# Designing a minibinder against a DUF7508 domain

A methionine in a loop of the target was the most distinctive residue of this site, with several binder side chains gathered around it and a histidine, a tryptophan and some basic residues nearby. The target was a DUF7508 domain-containing protein from the TACK group, and the binder was a 91-residue miniprotein. Every structure and binding outcome here was predicted from a model of the interface, and none was measured.

Target sequence: MLNRDNTWSDWLDFNEETISKIPQSAGVYMMHASMKILFIGGSENIKKSIQEKEKEPCISKATRVRYMQTGSYEQVSEDLIKDYQDRHEGNIPQCMSVG

Starting binder: GLYYIYDAKTDTIKEASKSEVKGLSAEELKKALSGNVPVYDLPDADEKTVQKYARQVVKSGKPVVLRDGDYIYLLRYDPSSNSVFIVQEDN

Structure prediction before any mutation:
Amino acid sequence: MLNRDNTWSDWLDFNEETISKIPQSAGVYMMHASMKILFIGGSENIKKSIQEKEKEPCISKATRVRYMQTGSYEQVSEDLIKDYQDRHEGNIPQCMSVG
Amino acid sequence: GLYYIYDAKTDTIKEASKSEVKGLSAEELKKALSGNVPVYDLPDADEKTVQKYARQVVKSGKPVVLRDGDYIYLLRYDPSSNSVFIVQEDN
Repeated sequence: MLNRDNTWSDWLDFNEETISKIPQSAGVYMMHASMKILFIGGSENIKKSIQEKEKEPCISKATRVRYMQTGSYEQVSEDLIKDYQDRHEGNIPQCMSVG
Repeated sequence: GLYYIYDAKTDTIKEASKSEVKGLSAEELKKALSGNVPVYDLPDADEKTVQKYARQVVKSGKPVVLRDGDYIYLLRYDPSSNSVFIVQEDN
């Protein structure tokens, strides 16, 4: 299924096979495990950023990932984090304070 | 959506595919919200909390909806497998 700009992908398995299929494009992404969002990120190259983050001990526990292609990744990622904080008493996702 | 199965025999929740939860979907969750299915608003629906409600669903056989700031869930008993099928959607 093609993933269009400003639309979230489905939640995908967080493994090497899936990551290999993620486009090398600007956008935002989220890692997820145990019913919780662990990390929210944005990059001009989401595939490379996700590959780098996969190696971090906290994020490596994730089982699912989703992404959204957007050229506005800095603003969109800031908005996503702010929205998360609004819902979570000002807290950021648990894997973001470590890295 | 994300899908899970609670297995009453092992008292565990595992990740599942959409096909494994036999008809459980975002549409069924929407329908439950407009019906008489109990809705529990929770500050944080972590896996342990969802597990607690799944045990109650096994006992009652009746579905429930859980809702926190991030997600909304439908928990539905499957008598053929003695399991609870769970769909998790963005809230």

At the start, binder residues Y4, I13, V50, Y73 and Q88 surrounded target M35, while L2 lay against target W11, H32 and R64. The binder's E15, D44, D70 and D90 formed salt bridges with target R64, K36, R87 and R66, respectively. All mutations were in the binder, and each mutant was built on and compared with the current lead, initially this design.

## Q88H

Q88H made predicted binding much weaker. From strand 6, the glutamine had packed against target M35 and hydrogen-bonded to its backbone. With histidine, the complex could not be modelled reliably. A shorter, stiffer ring plausibly could not reach the backbone as the flexible amide had. The starting design stayed in front.

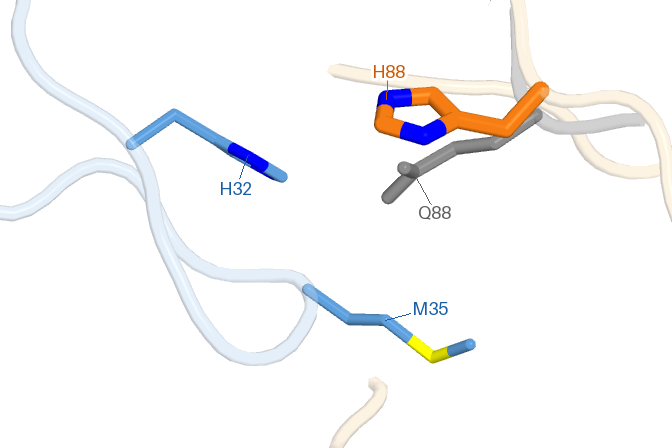
Q88H beside target H32 and M35, with the old side chain in gray, the new one in orange and target residues in blue. Each close-up shows one of several predicted models, with close polar atoms joined by dashes; the text goes by what most predictions agree on, which may be fewer bonds.

## E15P, G69K and Y71F

With E15P, G69K and Y71F, computed binding went up. Proline in strand 2 gave up the glutamate's hydrogen bond to target T63 and salt bridge to R64, and only grazed that arginine. Loop residue K69 kept the backbone hydrogen bond to target R87 and added packing against it. In strand 5, F71 lost the tyrosine's hydrogen bond to target H32 but packed on both H32 and I37.

New hydrogen bonds also ran from the binder's A16 and A45 backbones to target R64 and K36, and from binder Q88 to H32. The binder may have settled more snugly, though no single mutation could be credited. All three were carried forward.

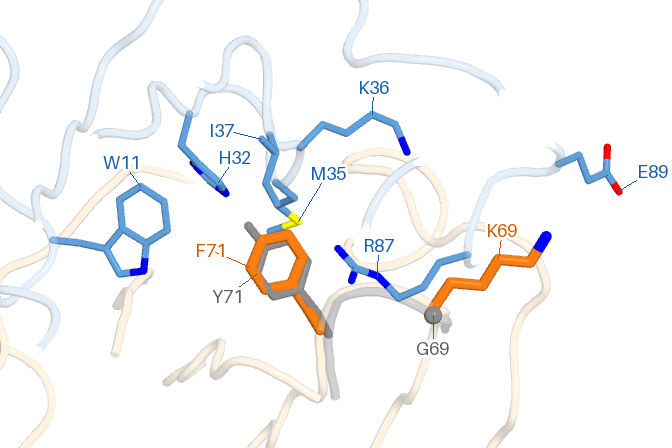
Y71F and G69K, shown with target residues including H32, I37 and R87.

## Y4F

Y4F was predicted to strengthen binding. Both rings packed on target M35 from strand 1, so the contact differences lay elsewhere. The binder's Y3 backbone gained a hydrogen bond to target R64, P15 packed on T63, and E47 hydrogen-bonded to S34. Removing a hydroxyl that had no partner on the target may have allowed a closer fit. This mutant became the current lead.

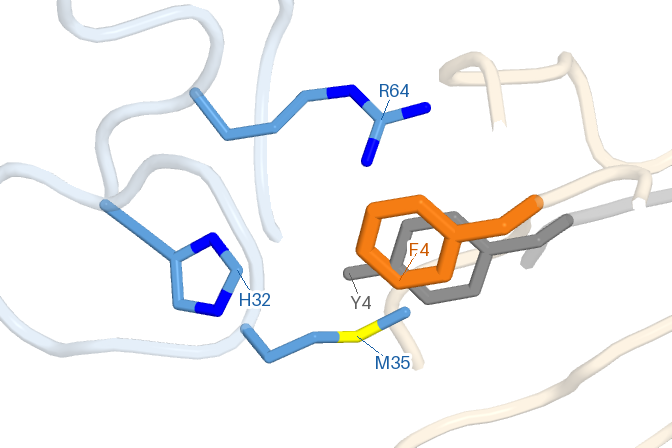
Y4F near target H32, M35 and R64.

## D70Q and D90W

The D70Q and D90W mutant ranked far worse. In its loop, Q70 still touched target H88 but lost the hydrogen bond to it and the salt bridge to R87. In strand 6, W90 exchanged the salt bridge to target R66 for packing on M30 and I37. Binder N91 gained a backbone hydrogen bond to R87, while F71 slipped off H32. The new contacts apparently could not repay the lost charge pairs, and both aspartates stayed.

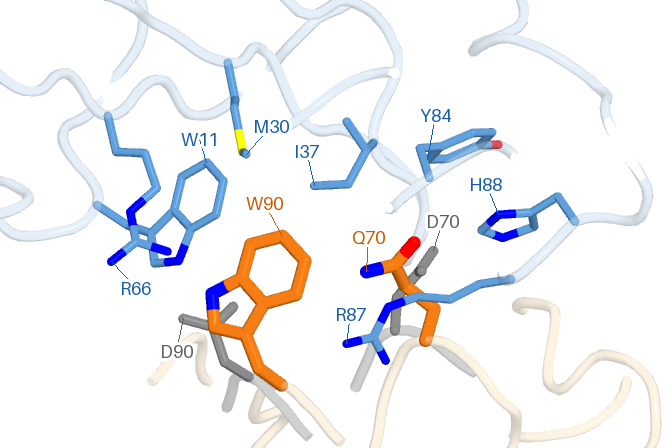
D70Q and D90W with target residues including M30, I37, R66, R87 and H88.

## A16G and D70E

Predicted binding was weaker with A16G and D70E. Loop residue 16 kept its backbone hydrogen bond to target R64, and E70 still paired with R87 and hydrogen-bonded to H88. However, its packing moved from H88 to R87, and binder F71 lost contact with target H32. Either the longer acid or the more flexible glycine could have been responsible, and neither was kept.

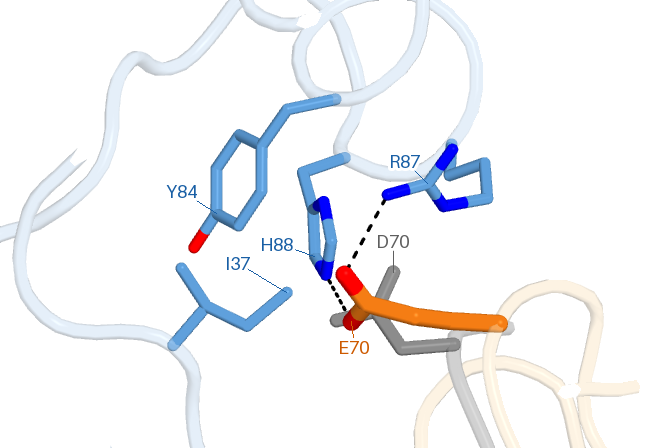
D70E near target I37, Y84, R87 and H88.

## E47Y, F71Y and Q88R

Combining E47Y, F71Y and Q88R sent computed binding sharply down, and no trustworthy pose emerged. In the current lead, E47 in helix 2 had hydrogen-bonded to target S34, F71 had packed on H32 and I37, and Q88 had linked H32 with M35. Tyrosine at 71 had been compatible with the starting complex, so suspicion fell more on the other two, especially given the Q88H result. The mutant was dropped.

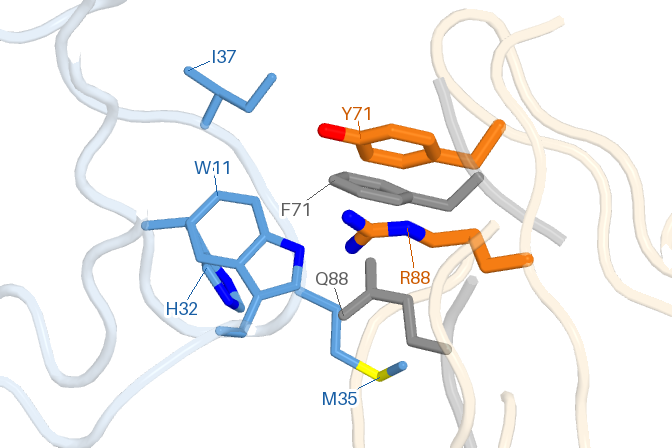
F71Y and Q88R with target W11, H32, M35 and I37.

## L2V, P15I and K69S

The mutant carrying L2V, P15I and K69S was far inferior by the score. In strand 1, the shorter valine reached only target W11, whereas leucine had also covered H32 and R64. I15 still packed on target T63, and S69 hydrogen-bonded to R87 but no longer touched H88.

Binder D70 and F71 picked up packing on target I37 and M35, but Y3 and A16 lost their hydrogen bonds to R64, and Q88 lost its bond to the M35 backbone. Shortening residue 2 was a plausible cause, though it was not tested alone. None of the three was retained.

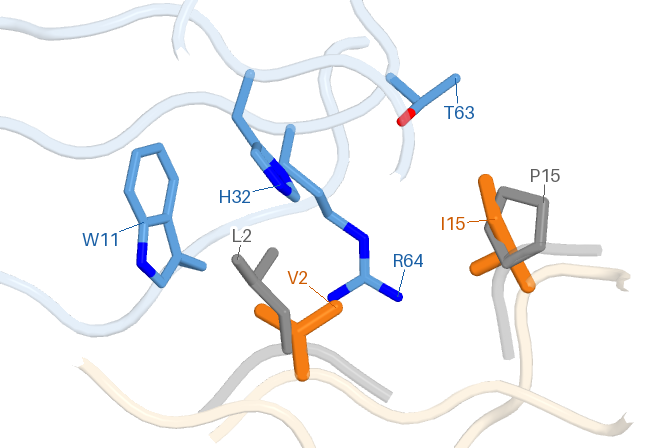
L2V and P15I beside target W11, H32, T63 and R64.

## A45V

A45V left predicted binding essentially unchanged. This loop residue hydrogen-bonded to target K36 through its backbone, which valine did as well as alanine. The larger side chain found nothing new to touch, and the current lead kept alanine.

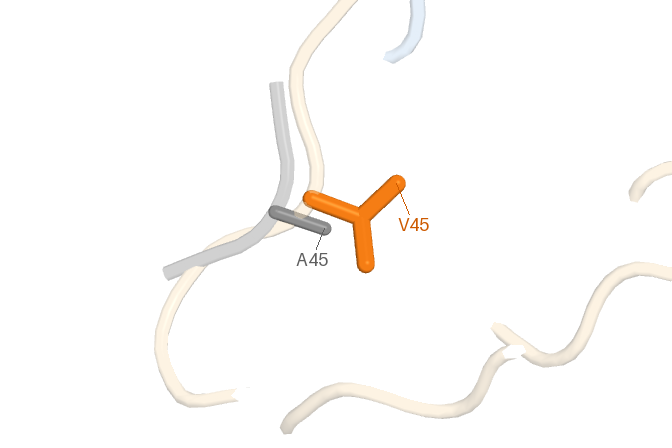
A45V, with no target residue close enough to be drawn.

## Y73K

Y73K was predicted to weaken binding greatly. Lysine still touched target M35 from strand 5, but the binder's Y3, P15 and A45 lost their contacts with target R64, T63 and K36. A flexible, charged chain was probably a poor substitute for a broad ring against methionine, particularly on an already basic surface. Tyrosine stayed.

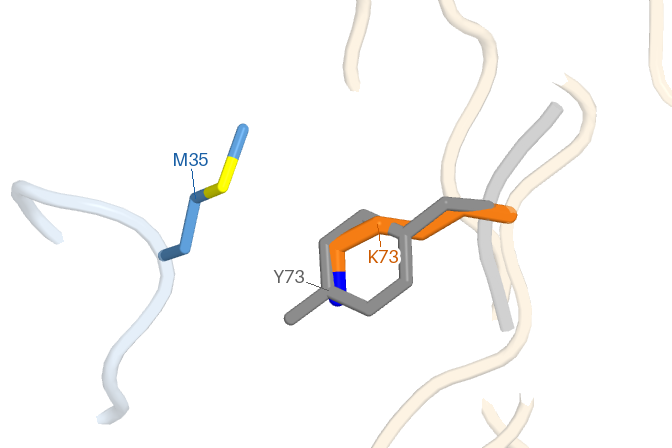
Y73K next to target M35.

## Q88V and D90Y

Computed binding went down with Q88V and D90Y. Valine, short and unable to form side-chain hydrogen bonds, made no lasting contact with the target. Y90 gave up the salt bridge but packed on target M30, I37 and R66 and hydrogen-bonded to R87. Binder D70 gained packing on I37, while A45 and E47 lost their bonds to K36 and S34. The added packing did not appear to cover the polar losses, so the pair was discarded.

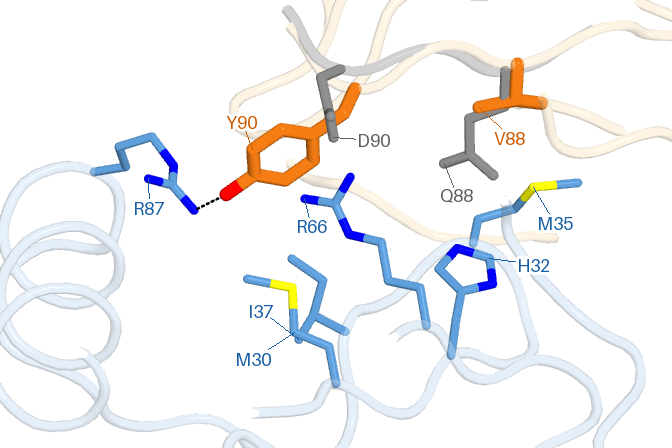
D90Y and Q88V with target M30, H32, M35, I37, R66 and R87.

## L2N, F4K and K69I

L2N, F4K and K69I together ranked much worse. N2 touched only target W11, and K4, although still against M35, brought a positive charge close to R64. I69 kept the packing on target R87 and H88 but lost the backbone hydrogen bond.

Binder D70 and F71 gained some packing, yet Q88 came away from M35 and P15 from T63. Polar replacements in the hydrophobic patch of strand 1, along with charge repulsion, offered a likely explanation. The current lead stood.

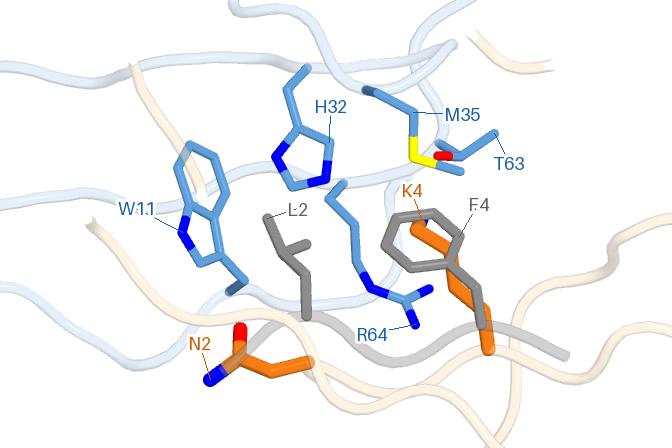
L2N and F4K among target W11, H32, M35, T63 and R64.

## L2M and D90N

Predicted binding was far weaker for L2M with D90N. Methionine preserved the leucine's contacts with target W11, H32 and R64. Asparagine hydrogen-bonded to W11 and R66 but could not form a salt bridge, and binder P15 lost its packing on T63. The missing charge was the more obvious suspect, although the methionine could not be cleared. Neither mutation went forward.

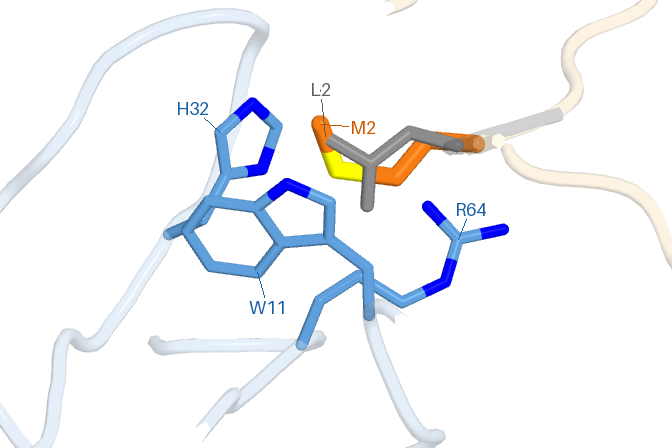
L2M against target W11, H32 and R64.

## F4L and L74V

The F4L and L74V mutant was inferior by the score. Leucine at 4 only brushed target M35 and R64, and residue 74 in strand 5 had no lasting target contact in either form. Binder L2, Y3 and I13 lost contacts with target H32, R64 and M35, although D70 and F71 gained packing on I37 and W11. Leucine may have been too small to fill the ring's place, but an effect of V74 on the fold remained possible. Both were set aside.

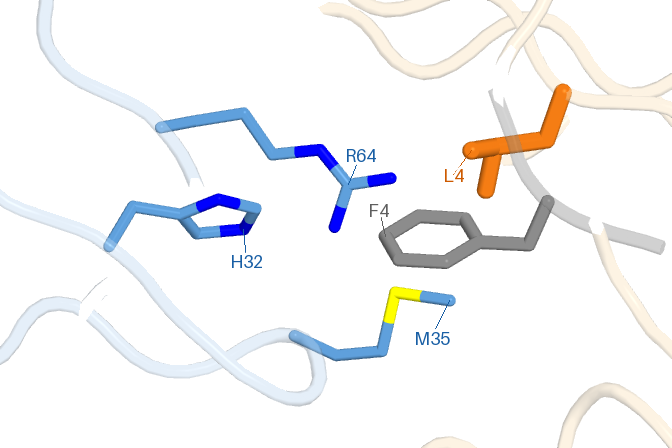
F4L near target H32, M35 and R64.

## D90E

On its own, D90E lowered computed binding. The salt bridge to target R66 survived, so the contacts did not explain the drop. The extra methylene may have made the pairing less favorable in geometry or flexibility. Aspartate was retained.

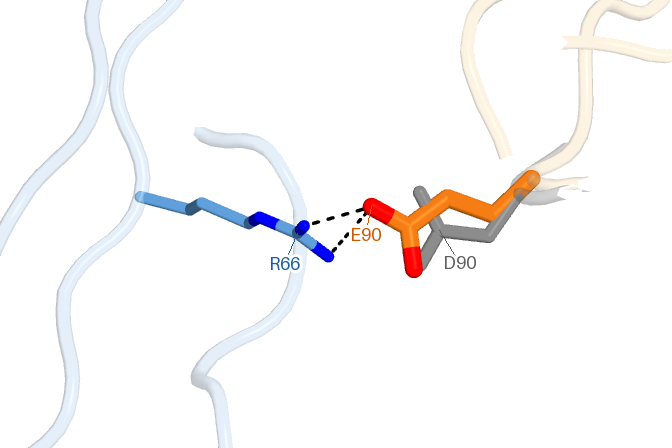
D90E beside target R66.

## F4Y, P15L and K69Q

F4Y, P15L and K69Q ranked about level with the current lead. Y4 packed on target M35, L15 touched both T63 and R64, and Q69 reproduced the lysine's contacts with R87 and H88. Binder D44 gained a backbone hydrogen bond to target K36, while the Y3 and E47 hydrogen bonds that had arrived with Y4F disappeared. Gains may have offset losses, and the current lead was unchanged.

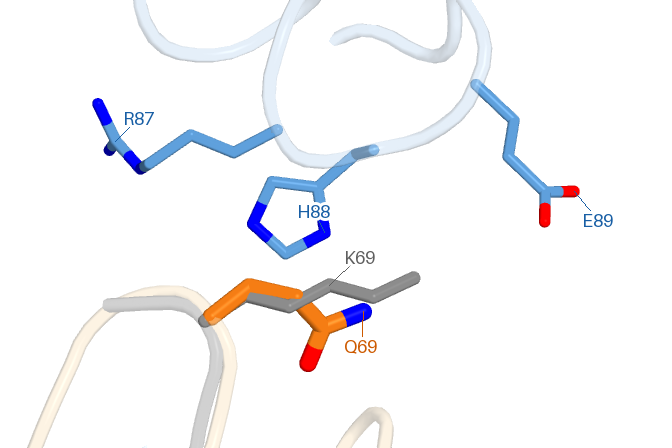
K69Q with target R87, H88 and E89.

## E47D and F85E

Predicted binding was stronger with E47D and F85E. The shorter D47 kept the hydrogen bond and packing with target S34, and binder D70 added packing on I37. Residue 85 in strand 6 had no lasting target contact before or after. Extra negative charge might have suited the basic site, but the contacts revealed little and the two effects could not be separated. Both were carried forward.

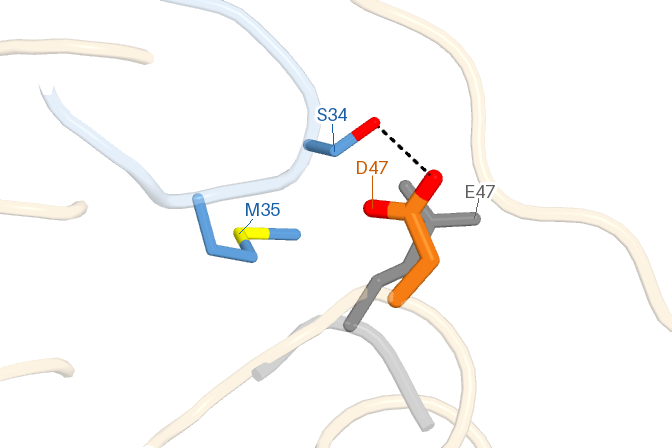
E47D beside target S34 and M35.

## The resulting design

The best design carried Y4F, E15P, E47D, G69K, Y71F and F85E. It ranked far better than the start, and its interface was modelled with confidence.

Final binder: GLYFIYDAKTDTIKPASKSEVKGLSAEELKKALSGNVPVYDLPDADDKTVQKYARQVVKSGKPVVLRDKDFIYLLRYDPSSNSVEIVQEDN

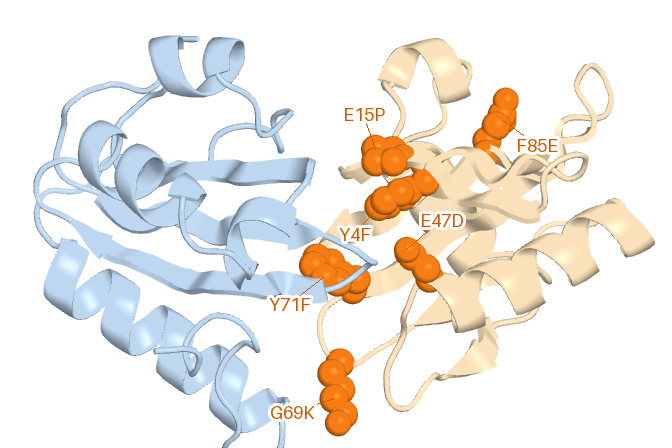
The whole final complex, with the target in pale blue, the binder in pale orange and side chains that differ from the start as orange spheres.

## What this target wants from a binder

The predictions favored a hydrophobic cradle for target M35, with aromatic rings at binder positions 4 and 73, supported by the untested I13 and V50. Phenylalanine beat tyrosine at 4 in the direct comparison. Glutamine was preferred at 88, where it hydrogen-bonded to target H32 and the M35 backbone. Leucine at 2 spanned target W11, H32 and R64, and phenylalanine at 71 covered H32 and I37.

Around that core, the models favored short acids: binder D90 for target R66, D70 for R87 and H88, and D47 for S34, alongside the untested D44 at K36. The evidence was cleanest at 90, where even glutamate ranked worse. Backbone hydrogen bonds from binder positions 3, 16, 45 and 69 completed the interface, and the side chains at 15, 45 and 69 appeared to allow some variety.

The predictions argued against lysine beside target M35, shorter side chains at binder positions 2 and 4, replacing Q88, and trading the acids at 70 and 90 for neutral or bulky residues.